Engineer: The target is the protein-export chaperone SecB from Pasteurellaceae.

Target sequence: MKLFLEATNVIDLQISNEEIDNIFEYEPNIIDNRTFSIHFIFAHSHKDGISIKVKYQAIFKTEDDIDNSLLDNPFLHVNAPAIAYPFLRAYIANILLMSGYDPLMLPSINFDAEWKKRNHIQSK

Starting minibinder: HKKTKEESLEELEEIKRVLEEDKEGYLEAAKKMGIEKEESVKRRRDKLDFYISVIEEAIRRVEAQ

Folding the sequences together gives this model.
């Protein structure tokens, strides 16, 4: 199935002096029969006494019709996040630099392994 | 402990290398899907090029210190 990454949007950005828990989460959502999104939440306490939190949306269009049955498919939980993640990674490094801080390089992620962990624990 | 100029350049160069590899991986995935000529792929490539250019500017500023 062909995927078109149509948009990468920053939904929320917070840089503050508060310590926060580190978070990395993502969740797919079906929007219509040709469109789905991956929403990432990233939070990190960076050195130099600042913390960053980002909500990031990747919007995908598909060539074929999709429905909610795709939500159980690795395609949405592995392949699509893997396509979008480089854009989030680049954004985080950039926005920290542009904000006057040392950049942070997000690590490589094995999305297949992440999906398997989440699948053993019910999402809530 | 403050980073030296050399340490800062190494870190930025590594970030640049990773972003360039990410760009190559994205374009290769688009080619395997047969969409490499689509406008969405061109827009995403341009976005990755922009992000890389920000890192390149940061490197130039450190070199000028």
């Amino acid at each position: 199935m062909k995927l078109f990454l149509e948009a990468t949007n920053v939904i929320d950005l917070q840089i503050s002096n508060e310590e926060i828990d580190n978070i990395f989460e993502y969740e797919p959502n079906i929007i219509d029969n040709r469109t789905f999104s991956i929403h990432f939440i990233f939070a990190h306490s960076h050195k130099d006494g600042i913390s960053i939190k980002v909500k990031y949306q990747a919007i995908f269009k598909t060539e074929d019709d999709i429905d909610n049955s795709l939500l159980d498919n690795p395609f949405l939980h592995v392949n699509a996040p893997a396509i979008a993640y480089p854009f989030l990674r680049a954004y985080i490094a950039n926005i920290l630099l542009m904000s006057g801080y040392d950049p942070l390089m997000l690590p490589s992620i094995n999305f297949d392994a992440e999906w398997k962990k989440r699948n053993h624990i019910q999402s809530k | 402990h403050k980073k030296t100029k050399e340490e800062s350049l190494e870190e930025l160069e590594e970030i640049k290398r990773v972003l360039e590899e990410d760009k190559e991986g994205y374009l290769e995935a688009a080619k395997k899907m047969g969409i490499e000529k689509e406008e969405s792929v061109k827009r995403r490539r341009d976005k990755l090029d922009f992000y890389i250019s920000v890192i390149e500017e940061a490197i130039r500023r450190v070199e000028a210190q």

Analyst: All structures and changes in binding here are predictions, not measurements.

Engineer: The first round changes the binder's Y to V at position 26 and A to I at position 58. Y26 rests against target I83 and F87, and A58 against target L97. Does affinity go up or down?

Analyst: Far down, by prediction, with no reliable bound structure. Valine may be too short to replace the ring, or isoleucine may crowd L97.

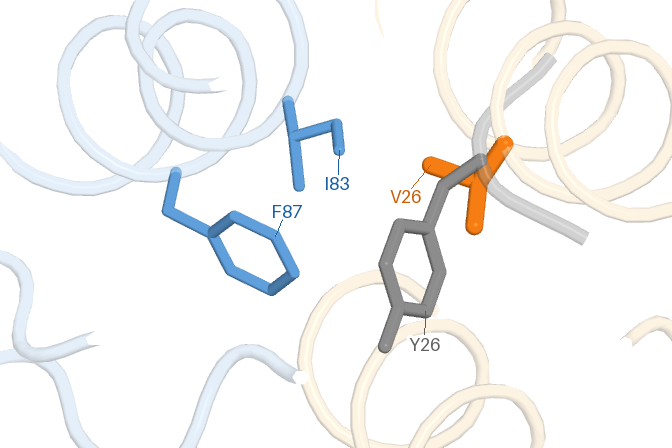
Y to V at position 26 near target I83 and F87, with the old side chain gray, the new one orange and target residues blue. Only one of the repeated predictions is pictured each time, with dashes for its possible hydrogen bonds; the text counts only contacts that most of the models share.

Engineer: Evaluate D to P at position 22. This first-helix aspartate contacts target P86 and forms a salt bridge with target R89.

Analyst: Predicted affinity decreases sharply, and the binder's placement becomes uncertain. Proline removes the charge and probably distorts the helix.

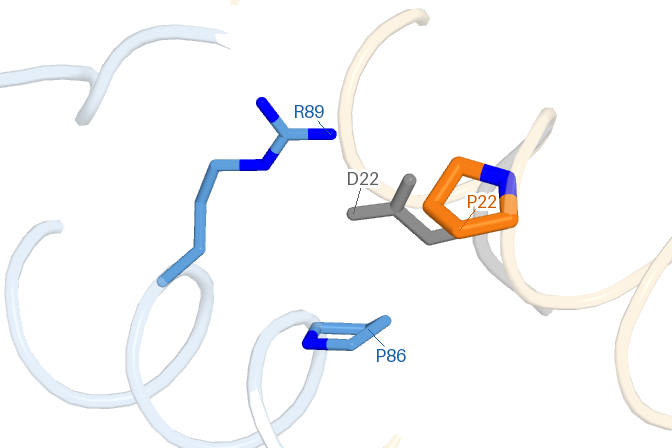
D to P at position 22, overlaid on the parent's pose, near target P86 and R89.

Engineer: What is the expected effect of E to N at position 11? E11 only grazes target P103.

Analyst: It is expected to enhance binding, so this becomes the parent sequence. N11 also just grazes P103, while binder R44 shifts its hydrogen bond from target E6's backbone to target T8. The contacts don't clearly explain the gain.

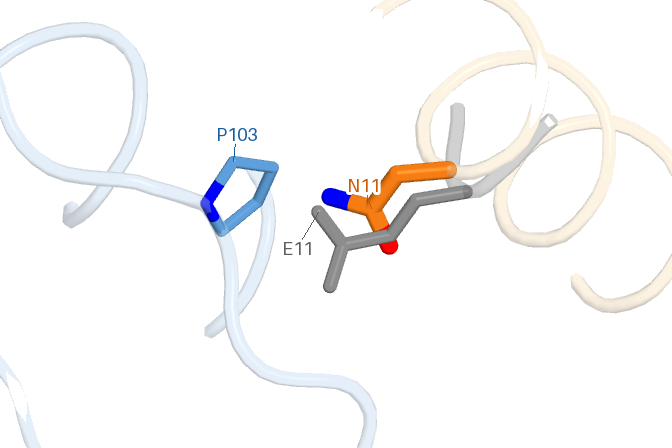
E to N at position 11, beside target P103.

Engineer: Can L to M at position 12 out-bind the parent sequence? L12 currently just brushes target P103.

Analyst: No, they are predicted to roughly tie, so the parent stays. Methionine lightly touches target L97 and P103, probably too little to matter.

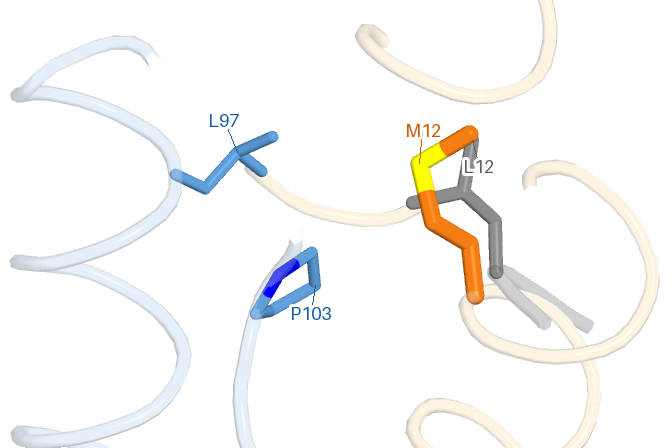
L to M at position 12, near target L97 and P103.

Engineer: Is binding lost with D to E at position 22 plus R to K at position 44? D22 pairs with target R89, while R44, in the second helix, lies against target L5 and F87 and hydrogen-bonds to T8.

Analyst: Yes, predicted binding declines steeply, leaving no trustworthy complex. Both charges survive, so side-chain length or shape may matter, at either position.

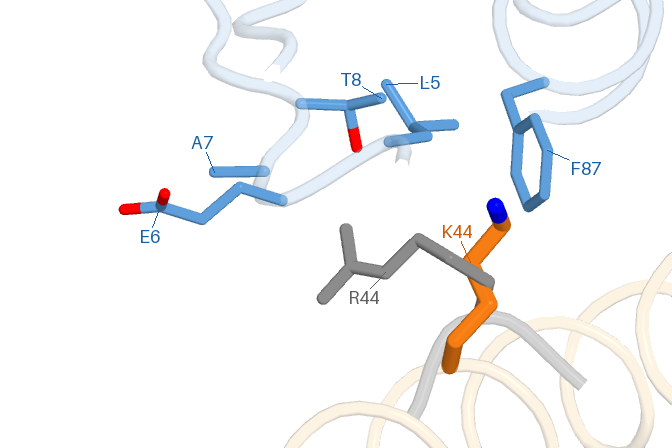
R to K at position 44, with target L5, E6, A7, T8 and F87.

Engineer: Rate I to E at position 15 with I to P at position 35. I15 sits against target P103 and M105, and I35, in the loop, against target K2 and F4.

Analyst: Very harmful, the predictions suggest, with no dependable binding position. A charge on that nonpolar patch could be costly, as could proline constraining the loop.

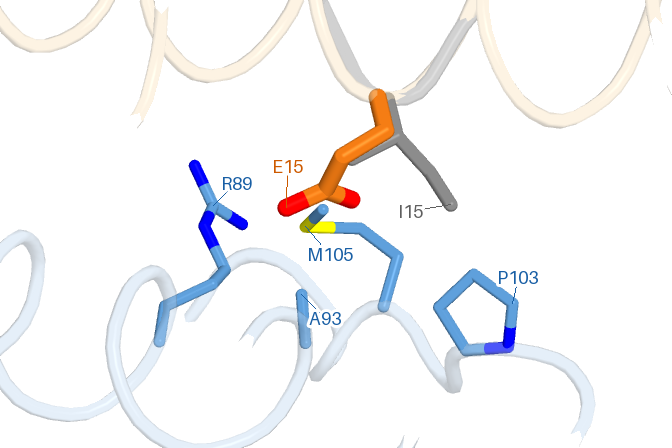
I to E at position 15, overlaid on the parent's pose, with target R89, A93, P103 and M105.

Engineer: Do D to R at position 22 and I to F at position 55 push affinity up or down? D22 has its salt bridge to target R89, and I55 skims target N94 and L97.

Analyst: Predicted affinity goes far down, and no convincing complex emerges. Arginine likely repels R89, though the bulkier phenylalanine may contribute.

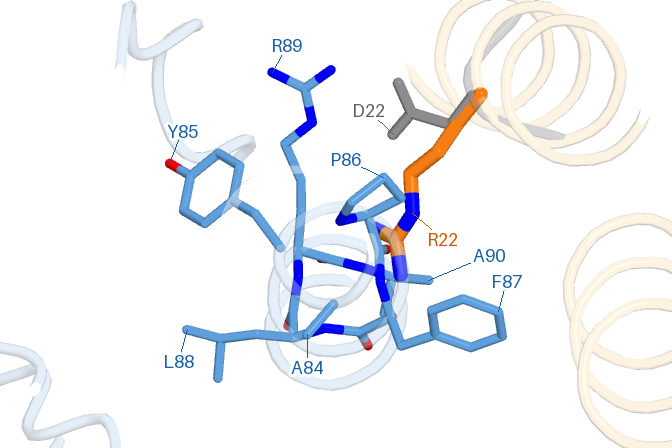
D to R at position 22, overlaid on the parent's pose, with target A84 through A90, including R89.

Engineer: Evaluate Y to R at position 26 alone, replacing the ring against target I83 and F87.

Analyst: Computed affinity decreases greatly, without a credible bound arrangement. A flexible, charged side chain probably covers these hydrophobic residues poorly.

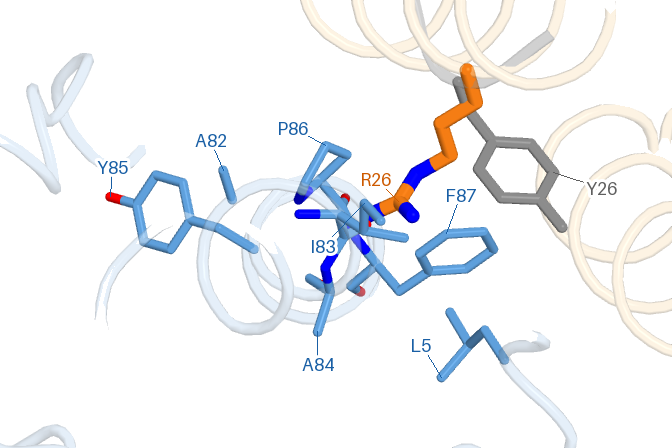
Y to R at position 26, overlaid on the parent's pose, with target L5 and A82 through F87.

Engineer: What should I expect from L to I at position 12 with I to M at position 35? L12 grazes target P103, and I35 contacts target K2 and F4.

Analyst: They are expected to diminish binding greatly. I12 sits more firmly on P103, and M35 retains K2 and F4. Binder M33 loses target L3, and R44 trades its T8 hydrogen bond for bonds to the backbone of target L5 and E6. These shifts don't readily explain so large a drop.

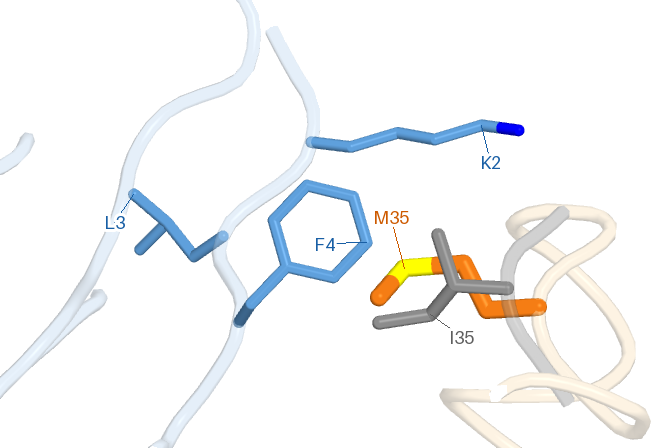
I to M at position 35, with target K2, L3 and F4.

Engineer: Can Y to F at position 26 plus Y to H at position 51 out-bind the parent? Y26 covers target I83 and F87. Y51 lies against target A90, Y91 and N94, with a backbone hydrogen bond to N94.

Analyst: Yes, by prediction, and both carry forward. F26 keeps its partners. H51 still contacts A90 and Y91, retains the backbone bond and adds a hydrogen bond to N94. Binder K47 and I55 settle against target F87 and N94, respectively. A smaller, polar ring may suit N94, but neither substitution is isolated.

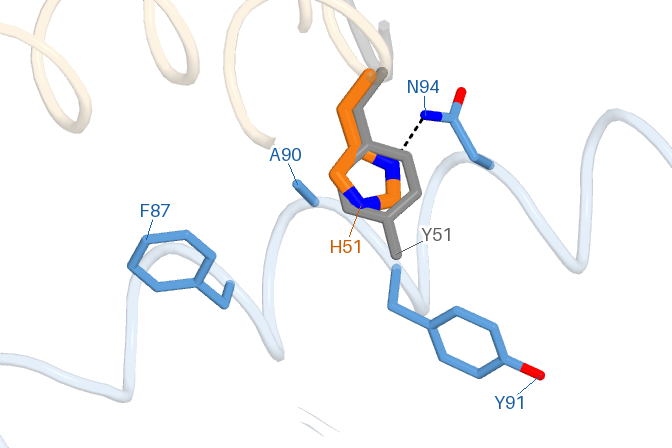
Y to H at position 51, with target F87, A90, Y91 and N94.

Engineer: Is binding lost with S to K at position 8? S8 has no consistent target contact.

Analyst: No, predicted binding is about the same, and the parent stays. Lysine finds no steady partner either, which is probably why.

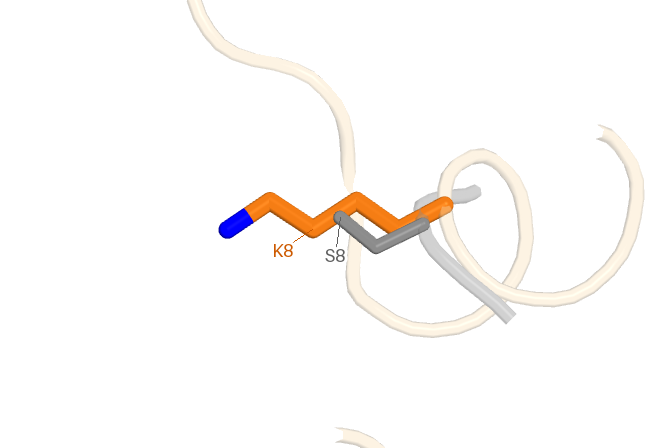
S to K at position 8, with no target residue close enough to draw.

Engineer: Rate I to D at position 15, where isoleucine meets target P103 and M105.

Analyst: Most likely very harmful, with no reliable complex predicted. This lone substitution suggests that the patch needs nonpolar cover, consistent with the earlier glutamate round.

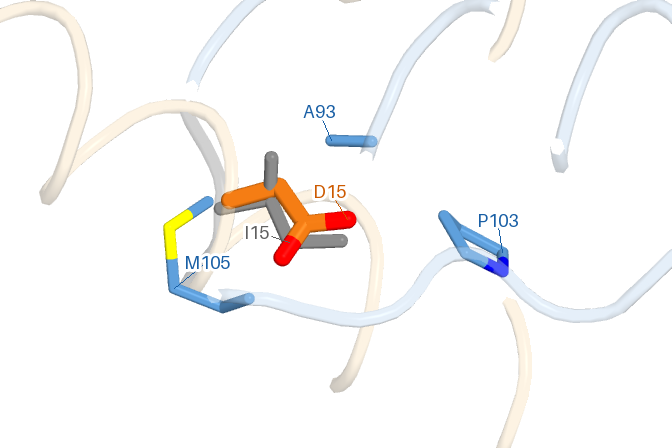
I to D at position 15, overlaid on the parent's pose, with target A93, P103 and M105.

Engineer: Which way do L to V at position 19 and E to W at position 38 move affinity? L19 contacts target A90 and M105, and loop residue E38 leans on target F4.

Analyst: Far down in the prediction, with the binder's position unresolved. Valine may leave a gap, or tryptophan may not fit beside F4.

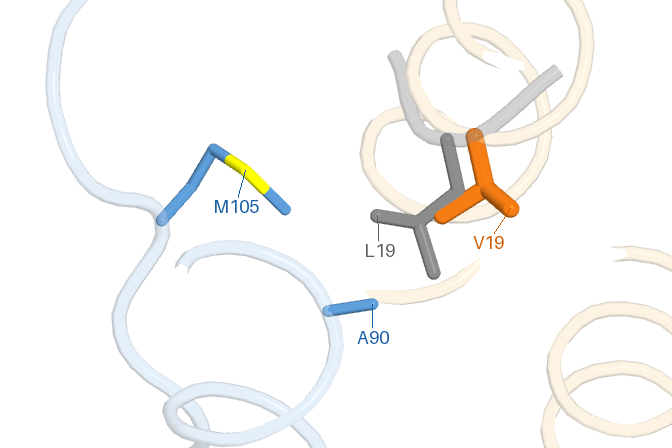
L to V at position 19, overlaid on the parent's pose, with target A90 and M105.

Engineer: Evaluate I to M at position 35 with R to W at position 44. I35 touches target K2 and F4. R44 touches target L5 and F87 and hydrogen-bonds to T8.

Analyst: There is no discernible effect on predicted affinity, so the parent stays. M35 adds target L3, while W44 spreads over target L5 through T8 and F87, hydrogen-bonding to L5's backbone. Binder L12 gains firmer contact with target P103, but R43 loses its salt bridge to target E6, K47 leaves F87, and H51 leaves Y91. Gains and losses may cancel.

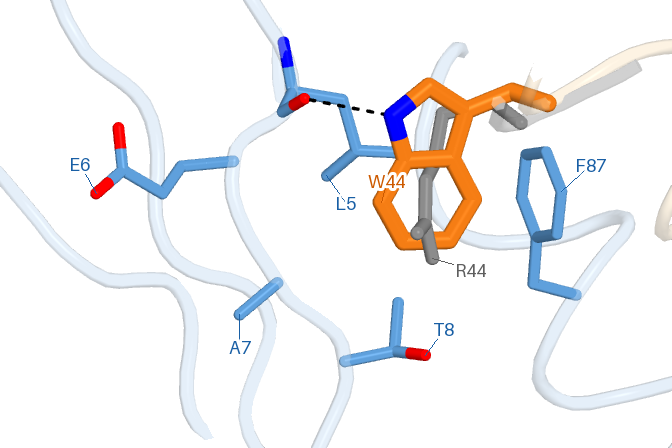
R to W at position 44, with target L5, E6, A7, T8 and F87.

Engineer: What is the expected effect of M to Q at position 33 with R to M at position 44? M33 rests on target K2 and L3, and R44 contacts target L5, T8 and F87.

Analyst: They are expected to enhance binding, and both join the parent sequence. Q33 hydrogen-bonds to target L3's backbone, M44 nestles against target L5, A7 and F87, and binder R43 gains a bond to target E6's backbone. Methionine plausibly suits that nonpolar spot and glutamine the accessible backbone, but their contributions can't be separated.

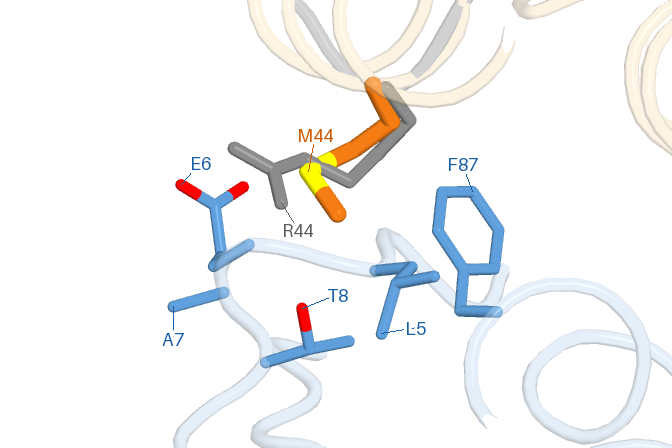
R to M at position 44, with target L5, E6, A7, T8 and F87.

Engineer: Can L to E at position 19 with D to S at position 22 out-bind the parent? L19 rests on target A90, and D22 touches target P86 and pairs with R89.

Analyst: No, it is predicted to fall far short. E19 still meets A90 and S22 meets P86, but a hydrogen bond to R89 replaces the salt bridge, and binder I55 loses target N94. The weaker pairing or a charge against A90 could be responsible.

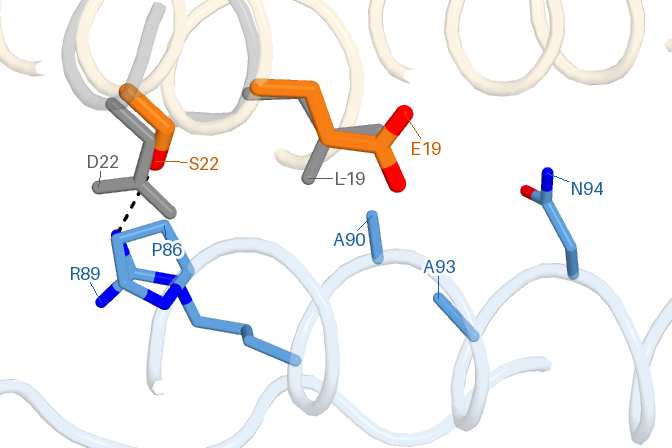
L to E at position 19 and D to S at position 22, with target P86, R89, A90, A93 and N94.

Engineer: Is binding lost with N to Y at position 11 and G to A at position 34? N11 grazes target P103, and loop residue G34 grazes target K2.

Analyst: Yes, predicted binding declines greatly. Y11 lies on P103 and hydrogen-bonds to the backbone of target P103 and M105, while A34 still grazes K2. Binder K37 and S40 replace E38 against target F4, and E36 nears the like-charged target E63. Binder Q33 loses its bond to L3, and I55 leaves N94. This loop rearrangement may outweigh the tyrosine's contacts.

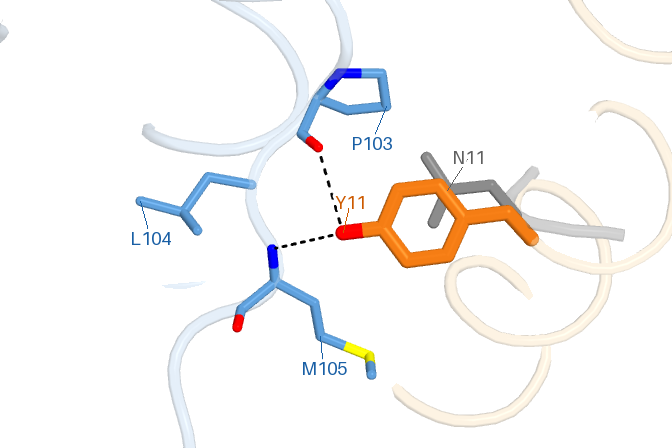
N to Y at position 11, with target P103, L104 and M105.

Engineer: Which design is best overall?

Analyst: The one carrying N11, F26, Q33, M44 and H51. It is predicted to bind far better than the start, with a confidently modelled interface.

Final sequence: HKKTKEESLENLEEIKRVLEEDKEGFLEAAKKQGIEKEESVKRMRDKLDFHISVIEEAIRRVEAQ

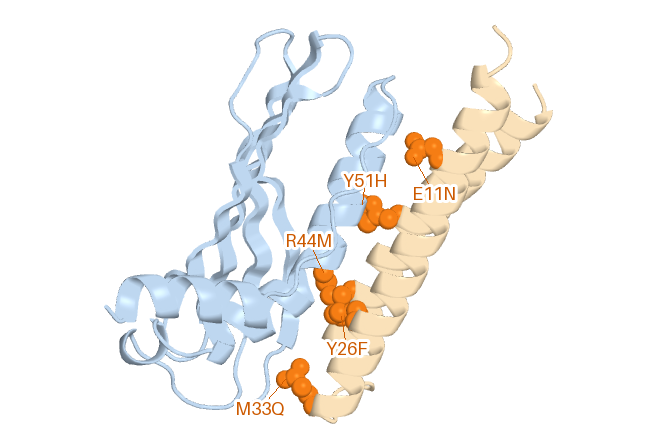
The final complex, with the target pale blue, the binder pale orange and side chains differing from the start as orange spheres.

Engineer: What does this target want from a binder?

Analyst: In the binder's first helix, the predictions favor a hydrophobic residue at 15 against target P103 and M105, leucine at 19 against A90, aspartate at 22 opposite R89, and an aromatic ring at 26 over I83 and F87. In the second helix, they favor R43 pairing with target E6, K47 hydrogen-bonding to T8, and L48 against F87, with loop residue I35 on target K2 and F4.

Glutamine at 33, methionine at 44 and histidine at 51 are also favored, though each arrives in a paired substitution. The predictions argue against charge at 15 or 26 and against replacing D22, especially with proline. Extra contacts offer no guarantee when they displace existing ones.